# Redesigning a nanobody against a T9SS sorting domain, mutation by mutation

The target is the T9SS type A sorting domain-containing protein from a Poribacteria bacterium.

Target sequence: MICIRECYCMQIKLAKVKPGETVRRDFLMKPECCGQEEVDVFELLDNYPEPSNPETWIPYKLPEDAEVTIRIYSATGQLVRTLNPGRQTAGAYIDKNKAAYWDGRNDEGSKVASGVYFYTLQAGKYTATRKMTLLK

Starting nanobody, numbered sequentially along the chain: EVQLVESGGGLVQPGGSLRLSCAASGGTFSLSIMGWFRQAPGKEREFVAAIFVRDGVTAYADSVKGRFTISADNSKNTAYLQMNSLKPEDTAVYYCAKSDLLNNYDWGQGTLVTVSS

Predicted starting complex, target first:
């Protein structure tokens, strides 16, 4: 992976093997961004902070491009929130600027009750579920 | 159409154990959240434990963590609540609940648990 100037996460195959050969690249992200990526497994990770108060970030890893949807259920199984990150490229969505965000509100904008919630992620054929705790 | 049958309640001494069962019929068990709730006389129903059956992910009320364990057996369409180290304040009617993840949920009839000397 080659990083040139700006922080772009590009899925670039480095075609060169020697100094001085022509390299075809779009703008690459900063080295730290360029160093993130060879995600070969799907993974839904623990939210942070846990417990949420009330906001939390939901990190995940995608081994391939997918349409991502996250559904949050109460302990009684009521769907309280659908988060739609939309089409996401393969990669790690860990930092606050990439992870899914939940402000502790339902789809109508009202704060939900303190308690236990499940969140499930669907990304194409992949799905996983974790739990979280929301505090007042 | 969805029916939940609880069993396993009874009288037990403090420090004892009980295992509650909730057999589900109708609907899809693997795509459900199974839960246990309880209601003591004169109090509101409170959450005890839940399991997202497909993924086996569990959650517990703080008052029962470390003492109660929820599990599910997909081959038997049954959720279980193993209750250990029971205390008098655990005395309640325990209700099983099933959600189909489409905002439909059903409740069982309740099974009484009494923890007393």
């Amino acid at each position: 992976m080659i990083c040139i100037r700006e922080c772009y996460c590009m899925q670039i195959k480095l075609a060169k093997v020697k100094p001085g050969e022509t390299v075809r690249r779009d703008f690459l992200m900063k080295p730290e961004c360029c160093g993130q990526e060879e995600v070969d497994v799907f993974e839904l990770l623990d939210n942070y902070p846990e417990p949420s108060n009330p906001e939390t970030w939901i990190p995940y890893k995608l081994p391939e491009d997918a349409e991502v949807t996250i559904r949050i259920y109460s302990a009684t199984g009521q769907l309280v929130r659908t988060l739609n990150p939309g089409r996401q490229t393969a990669g790690a969505y860990i930092d606050k600027n990439k992870a899914a965000y939940w402000d502790g509100r339902n789809d109508e904008g009202s704060k939900v009750a303190s308690g236990v919630y499940f969140y499930t992620l669907q990304a194409g054929k992949y799905t996983a579920t974790r739990k979280m705790t929301l505090l007042k | 159409e969805v029916q939940l049958v609880e069993s396993g309640g009874g009288l037990v001494q403090p420090g004892g154990s009980l295992r509650l069962s909730c057999a589900a019929s109708g609907g899809t068990f693997s795509l459900s959240i199974m839960g246990w709730f309880r209601q003591a006389p004169g109090k509101e129903r409170e959450f005890v434990a839940a399991i997202f059956v497909r993924d086996g992910v569990t959650a517990y009320a703080d008052s029962v963590k470390g003492r109660f364990t929820i599990s599910a057996d997909n081959s038997k369409n049954t959720a279980y609540l193993q209750m250990n180290s029971l205390k008098p304040e655990d005395t309640a009617v325990y209700y099983c609940a099933k959600s189909d993840l489409l905002n439909n949920y059903d409740w069982g009839q309740g099974t009484l648990v009494t923890v007393s000397s």

Everything below is computed, structures and outcomes alike: the binding calls are predictions based on how a model scored each interface, and nothing was measured.

## L101G and N103S

This design put two CDR3 mutations, L101G and N103S, into the starting nanobody. Together they likely make the binder a much looser one than the parent, which stayed in place. In the parent, L101 packed against the target's Y73, and the N103 side chain hydrogen-bonded to the backbone of L79. The model offered no trustworthy placement for the double mutant, so its new contacts can't be read. Glycine has no side chain to cover Y73, which may be part of the cost, but the pair doesn't separate the two changes.

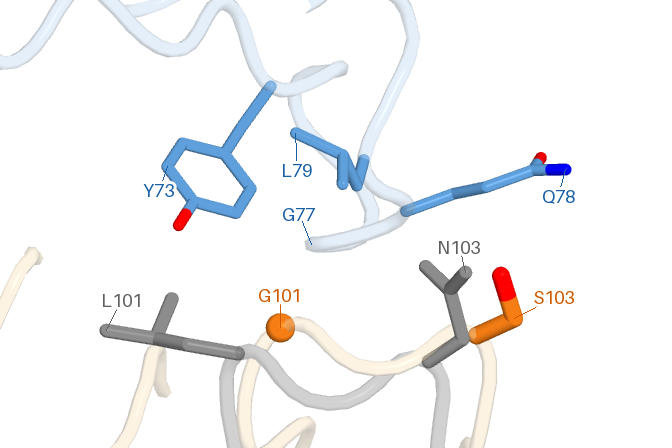
Close-up of L101G and N103S near target residues Y73, G77, Q78 and L79, with the old side chains in gray, the new ones in orange and the target in blue. These views use one predicted model apiece and draw its polar contacts as dashes; the text counts only contacts that most of the models share.

## T58P

T58P sits in CDR2. In our computational screen, it was predicted to strengthen binding, and it became the new parent. T58 had made a hydrogen bond through its own backbone to the target's K131. P58 lost that bond and only grazed F118 and K131. Nearby, A59 picked up packing on K131, while R54 dropped its hydrogen bond to T120. On paper that is no clear gain, so the contacts don't explain the result. Proline's stiffness might steady the loop, but that is only an inference.

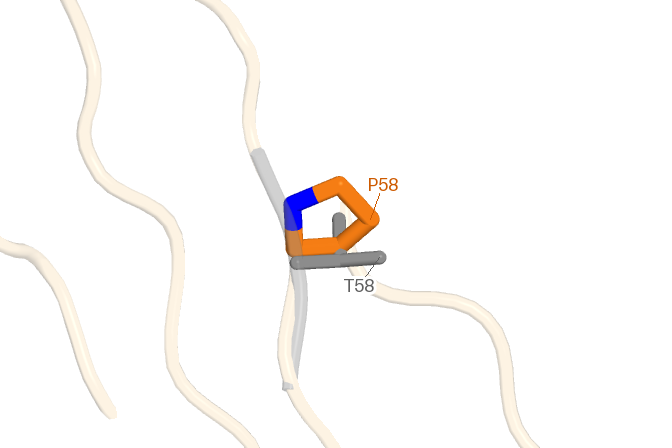
Close-up of T58P in CDR2, with no target residue close enough to be drawn.

## D55E and N103R

Here D55E in CDR2 was combined with N103R in CDR3. If this pair goes ahead, the parent is expected to remain the better binder of the target by a wide margin, so it was kept. The parent's D55 hydrogen-bonded to the target's T129 and packed on it, while N103 bonded to the backbone of L79. Neither new side chain got a reliable placement. Glutamate keeps aspartate's charge but is longer, and arginine brings both bulk and a positive charge. Either could have upset a close fit, and this design can't say which did.

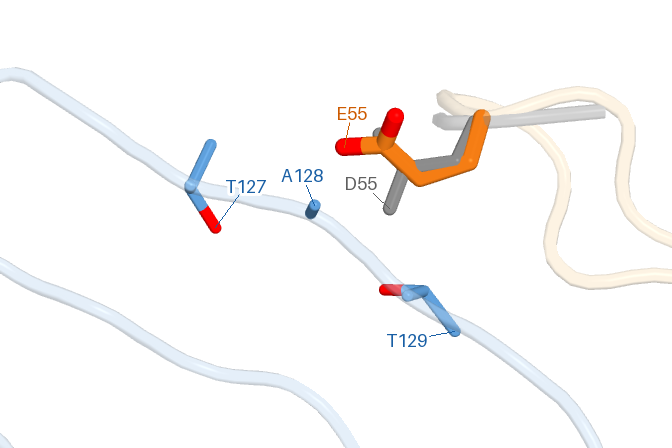
Close-up of D55E, laid onto the earlier design's pose, near target residues T127, A128 and T129.

## S99Y

S99Y is a single mutation in CDR3. Put simply, it is predicted to make this binder stick to the target much less tightly, and the parent was retained. S99 was a small side chain resting on the target's G77 and hydrogen-bonding to that residue's backbone. The model had no dependable pose for Y99. Tyrosine is far larger than serine, so the likeliest reading is that the space beside G77 doesn't suit so much bulk.

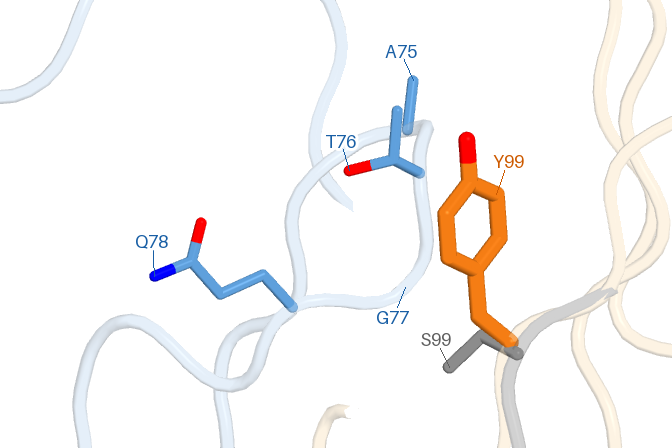
Close-up of S99Y, laid onto the earlier design's pose, near target residues A75, T76, G77 and Q78.

## P58T and L102D

This design returned position 58 in CDR2 to threonine and added L102D in CDR3. The P58T and L102D variant binds the target worse, probably, so the parent carried on with P58. T58 recovered its backbone hydrogen bond to the target's K131, where P58 had made only glancing contact. Residue 102 had no steady contact with the target either before or after. The regained bond evidently didn't rescue the design. That agrees with the earlier preference for proline, although L102D may have contributed.

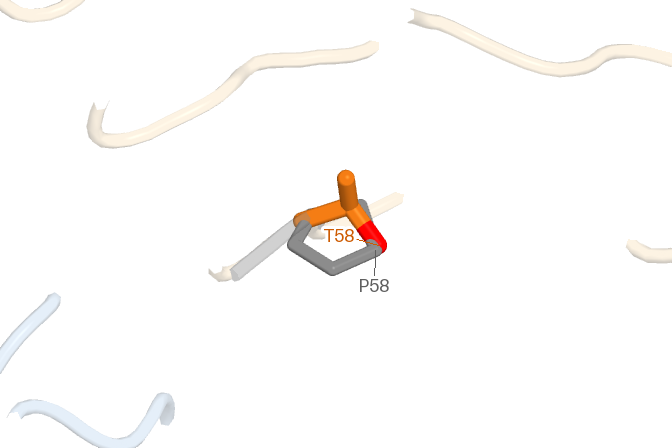
Close-up of P58T in CDR2, with no target residue close enough to be drawn.

## R54K

R54K swaps one positively charged CDR2 side chain for another. For the binder carrying it, the association with the target is predicted to be strongly disfavored relative to the parent, which was kept. R54 had hydrogen-bonded to the target's T127 and T129 and packed along T127. K54 came without a pose worth trusting. Since the charge is unchanged, charge alone can't account for the drop. Arginine can support more hydrogen bonds at once than lysine, which may be what counted beside these threonines.

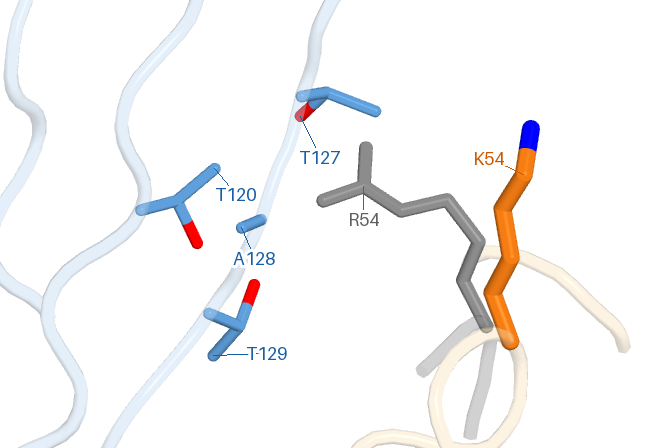
Close-up of R54K, laid onto the earlier design's pose, near target residues T120, T127, A128 and T129.

## I33Y

I33Y changes a CDR1 residue. It likely makes the binder a much looser one than the parent, so I33 stayed. The isoleucine packed against three target residues, Y73, G77 and F118, which makes it a compact, greasy contact between two aromatic rings and a glycine. The model couldn't settle on a credible position for Y33. Tyrosine is bigger and carries a polar hydroxyl, and the inference is that one or both fit this nonpolar spot poorly.

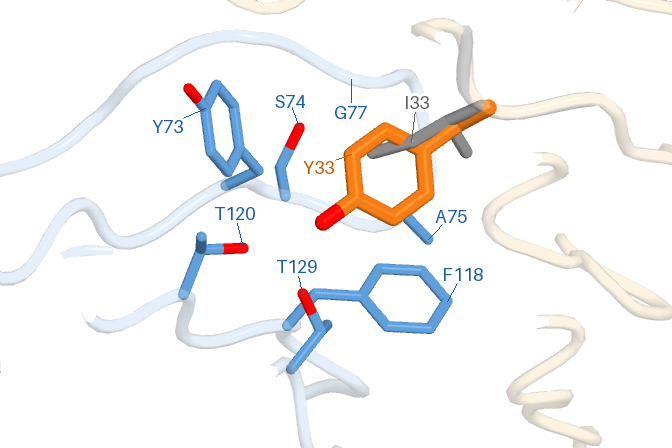
Close-up of I33Y, laid onto the earlier design's pose, near target residues Y73, S74, A75, G77, F118, T120 and T129.

## L101G and N103G

This design placed glycine at two CDR3 positions, L101G and N103G. In our computational screen, the pair was predicted to weaken binding severely, and the parent was kept. This time the pose was readable. L101 had packed on the target's Y73, whereas G101 merely brushed Y73, G77 and L79. G103 lost the side-chain hydrogen bond to L79's backbone and held no steady contact. I33 also stopped packing on F118. Losing leucine's nonpolar surface is a plausible cause, but both positions changed at once.

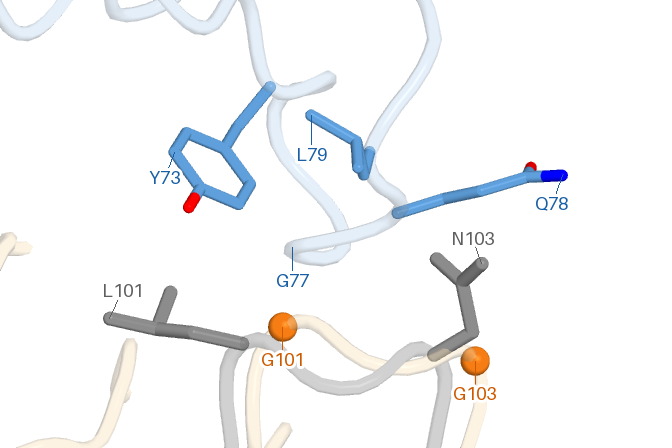
Close-up of L101G and N103G near target residues Y73, G77, Q78 and L79.

## Y105P

Y105P is a single mutation late in CDR3. If it goes ahead, the parent will probably be outperformed as a binder of the target, and P105 was carried forward. Y105 had only skimmed the target's T76, while P105 packed against it properly. The smaller, nonpolar proline seems to suit this spot better than a large tyrosine that was making little use of its size.

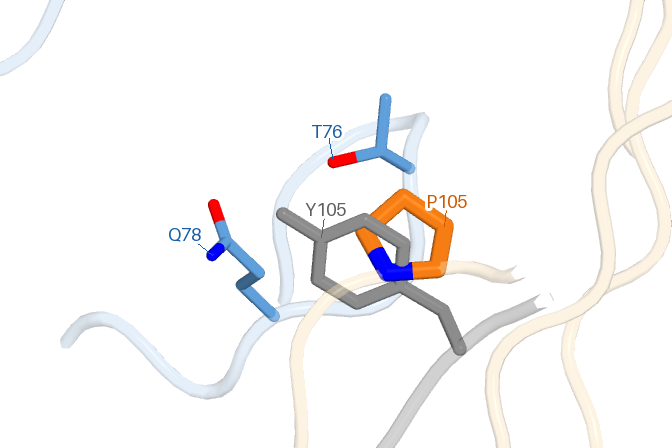
Close-up of Y105P near target residues T76 and Q78.

## D55F and N103G

D55F in CDR2 was paired with N103G in CDR3. Put simply, the two together are predicted to make this binder stick to the target more tightly, and both were carried forward. D55 had hydrogen-bonded to the target's T129 and packed on it. F55 gave up that bond but packed across T120, T127, A128 and T129. Position 103 only grazed Q78 both before and after. There were losses elsewhere: I33 from Y73, F52 from T120, and R54's hydrogen bond to T127. The broad nonpolar cover from phenylalanine probably outweighed them, though N103G's share is unknown.

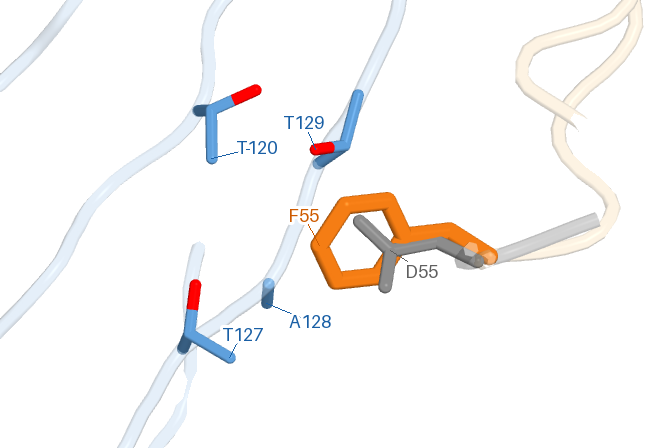
Close-up of D55F near target residues T120, T127, A128 and T129.

## F55Q and S99N

This design combined F55Q in CDR2 with S99N in CDR3. The variant binds the target much worse, probably, and the parent was kept. F55 had packed on the target's T120, T127, A128 and T129. Q55 touched only T129, adding a hydrogen bond to it. At position 99, serine's side chain had bonded to the backbones of T76 and G77. Asparagine kept the T76 bond, lost the one to G77, and packed on both residues. The shrunken contact at 55 is a reasonable suspect, but this pair alone can't prove it.

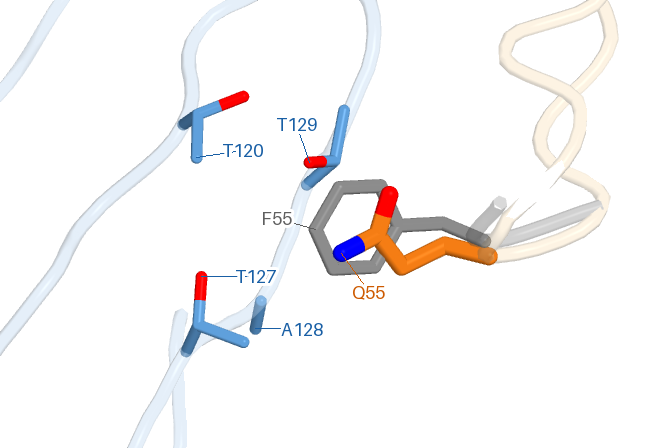
Close-up of F55Q near target residues T120, T127, A128 and T129.

## L101R

L101R tests CDR3 position 101 on its own. For the binder carrying it, the association with the target is predicted to be strongly disfavored relative to the parent, so leucine stayed. L101 packed on the target's Y73 and G77. R101 still packed on Y73 but lost G77, and I33 regained packing on Y73. The contact tally changed little, so it doesn't explain a drop this large. One inference is that a charged side chain pays a price in a spot where leucine was purely nonpolar.

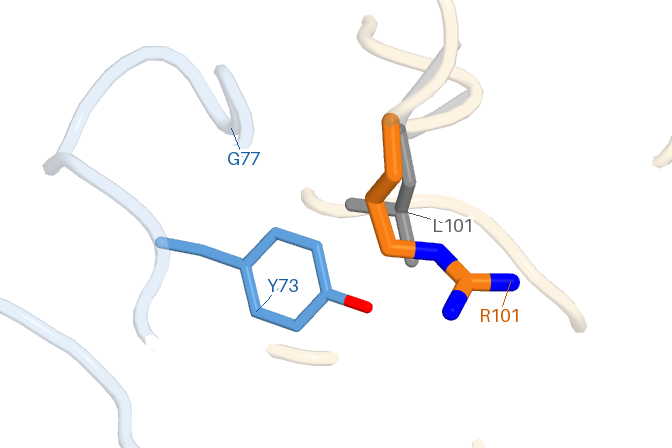
Close-up of L101R near target residues Y73 and G77.

## F55Y and P105K

F55Y in CDR2 was joined by P105K in CDR3. The pair likely makes the binder a much looser one than the parent, which remained unchanged. F55 had covered the target's T120, T127, A128 and T129, and P105 had packed on T76. No believable pose emerged for either replacement. Tyrosine keeps the aromatic ring but adds a polar hydroxyl, while lysine puts a charge where a compact nonpolar residue had been. Either may be at fault, and the design leaves that open.

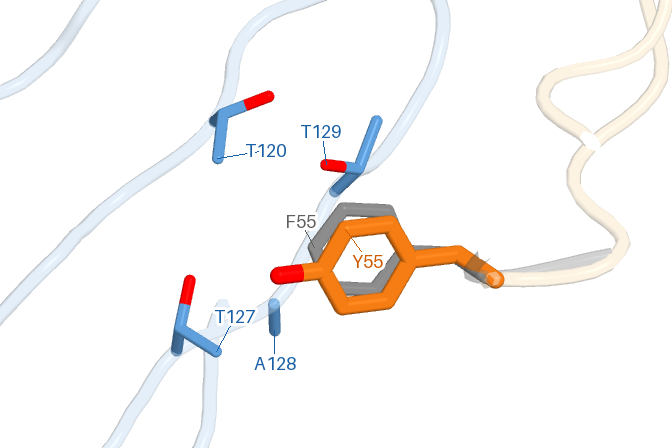
Close-up of F55Y, laid onto the earlier design's pose, near target residues T120, T127, A128 and T129.

## L31S and S99N

L31S in CDR1 was paired with S99N in CDR3. In our computational screen, the combination was predicted to strengthen binding, and it became the new parent. Residue 31 had no steady target contact as leucine or as serine. N99 kept serine's side-chain hydrogen bonds to the backbones of the target's T76 and G77, and added packing on T76. I33 also packed on Y73 again. Asparagine's slightly larger polar side chain may explain the gain, though L31S can't be ruled out. S99N had also been in the failed pair with F55Q, made from the same parent, which shifts suspicion there towards F55Q.

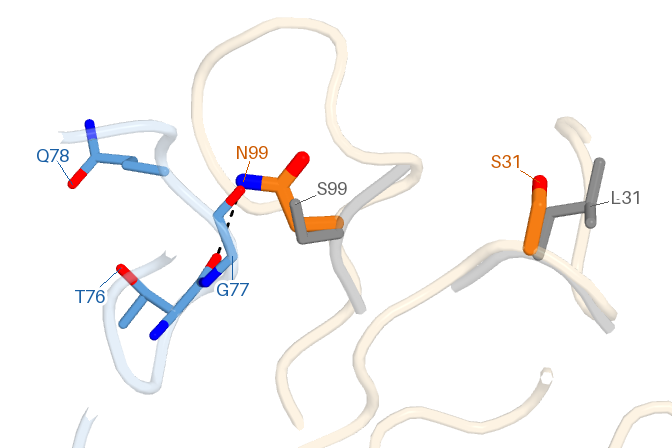
Close-up of S99N and L31S near target residues T76, G77 and Q78.

## L101G and P105R

This design changed two CDR3 positions, L101G and P105R. If it goes ahead, the parent is expected to be much the better binder of the target, so it was kept. L101 had packed on the target's Y73 and G77, but G101 only grazed them and L79. P105 had packed on T76 and Q78. R105 held on to T76, with a new hydrogen bond, but lost Q78. Elsewhere, F37 left A75, N99 lost its bond to G77's backbone and N104 lost its bond to Q78. The lost nonpolar surface at 101 probably hurt, with P105R's part unresolved.

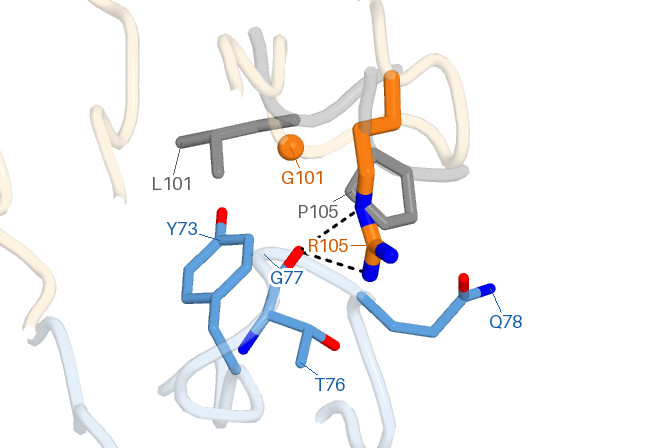
Close-up of L101G and P105R near target residues Y73, T76, G77 and Q78.

## F52W

F52W enlarges an aromatic residue in CDR2. Put simply, it is predicted to make this binder stick to the target much less tightly, and F52 was retained. The phenylalanine packed on the target's Y73, F118 and T129. W52 kept all three and added T120, yet I33 lost its packing on Y73 and F55 lost T120. The inference is that tryptophan's extra size gained one contact at its neighbors' expense.

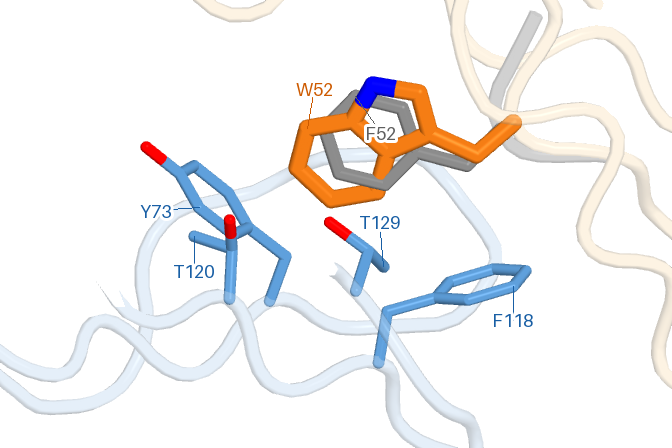
Close-up of F52W near target residues Y73, F118, T120 and T129.

## I33L and F55I

I33L in CDR1 was combined with F55I in CDR2. The variant binds the target much worse, probably, so the parent stood. I33 packed on the target's Y73, G77 and F118, and F55 covered T120, T127, A128 and T129. The double mutant had no pose firm enough to interpret. Both replacements are nonpolar, so greasiness alone evidently isn't enough. Isoleucine lacks phenylalanine's flat ring, which may matter at 55, but the change in shape at 33 could matter too.

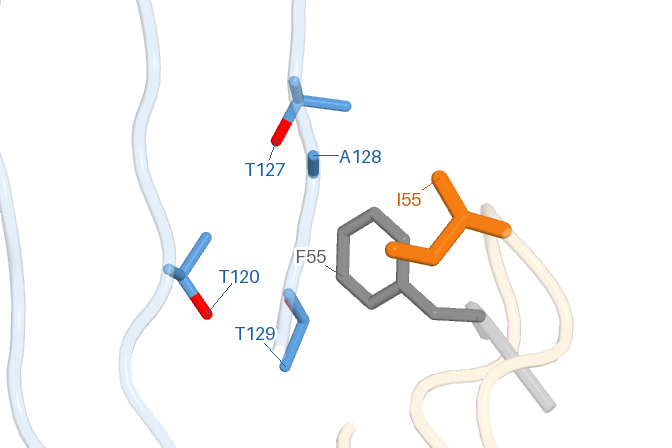
Close-up of F55I near target residues T120, T127, A128 and T129.

## The best design

The best design overall was the parent that came out of L31S and S99N. It carries L31S, D55F, T58P, S99N, N103G and Y105P, and is predicted to bind far better than the starting nanobody.

Final sequence: EVQLVESGGGLVQPGGSLRLSCAASGGTFSSSIMGWFRQAPGKEREFVAAIFVRFGVPAYADSVKGRFTISADNSKNTAYLQMNSLKPEDTAVYYCAKNDLLGNPDWGQGTLVTVSS

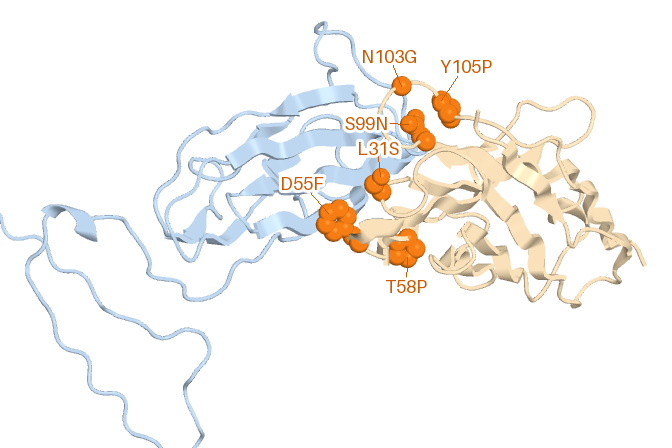
The whole final complex, with the target in pale blue, the binder in pale orange and the side chains that differ from the start as orange spheres.

## What this target wants from a binder

The predictions favor a mostly nonpolar binder surface with a few well-placed polar contacts. At the center, I33 and F52 meet the target's Y73 and F118. Keep both: tyrosine at 33 and tryptophan at 52 each lost heavily on their own, so extra bulk looks risky here. L101 also belongs to this patch. Arginine failed there alone, and glycine failed in every pair that included it.

At position 55, the predictions favor phenylalanine, spread over T120, T127, A128 and T129. Glutamine, tyrosine and isoleucine all did worse, though always alongside a second mutation. R54 mattered when tested against lysine, but that was before F55 arrived, and R54 makes no listed contact in the final design.

Near T76 and G77, position 99 favors a small or medium polar side chain that can bond to the target's backbone. Asparagine is the current choice, and tyrosine is one to avoid. Proline is favored at 105, where lysine and arginine appeared only in losing pairs. Proline is also favored at 58, for reasons the contacts don't show.

F37, F47, A50, V57, A59, N104 and W107 also touch the target in the final model but were never varied, so leaving them alone is the cautious choice.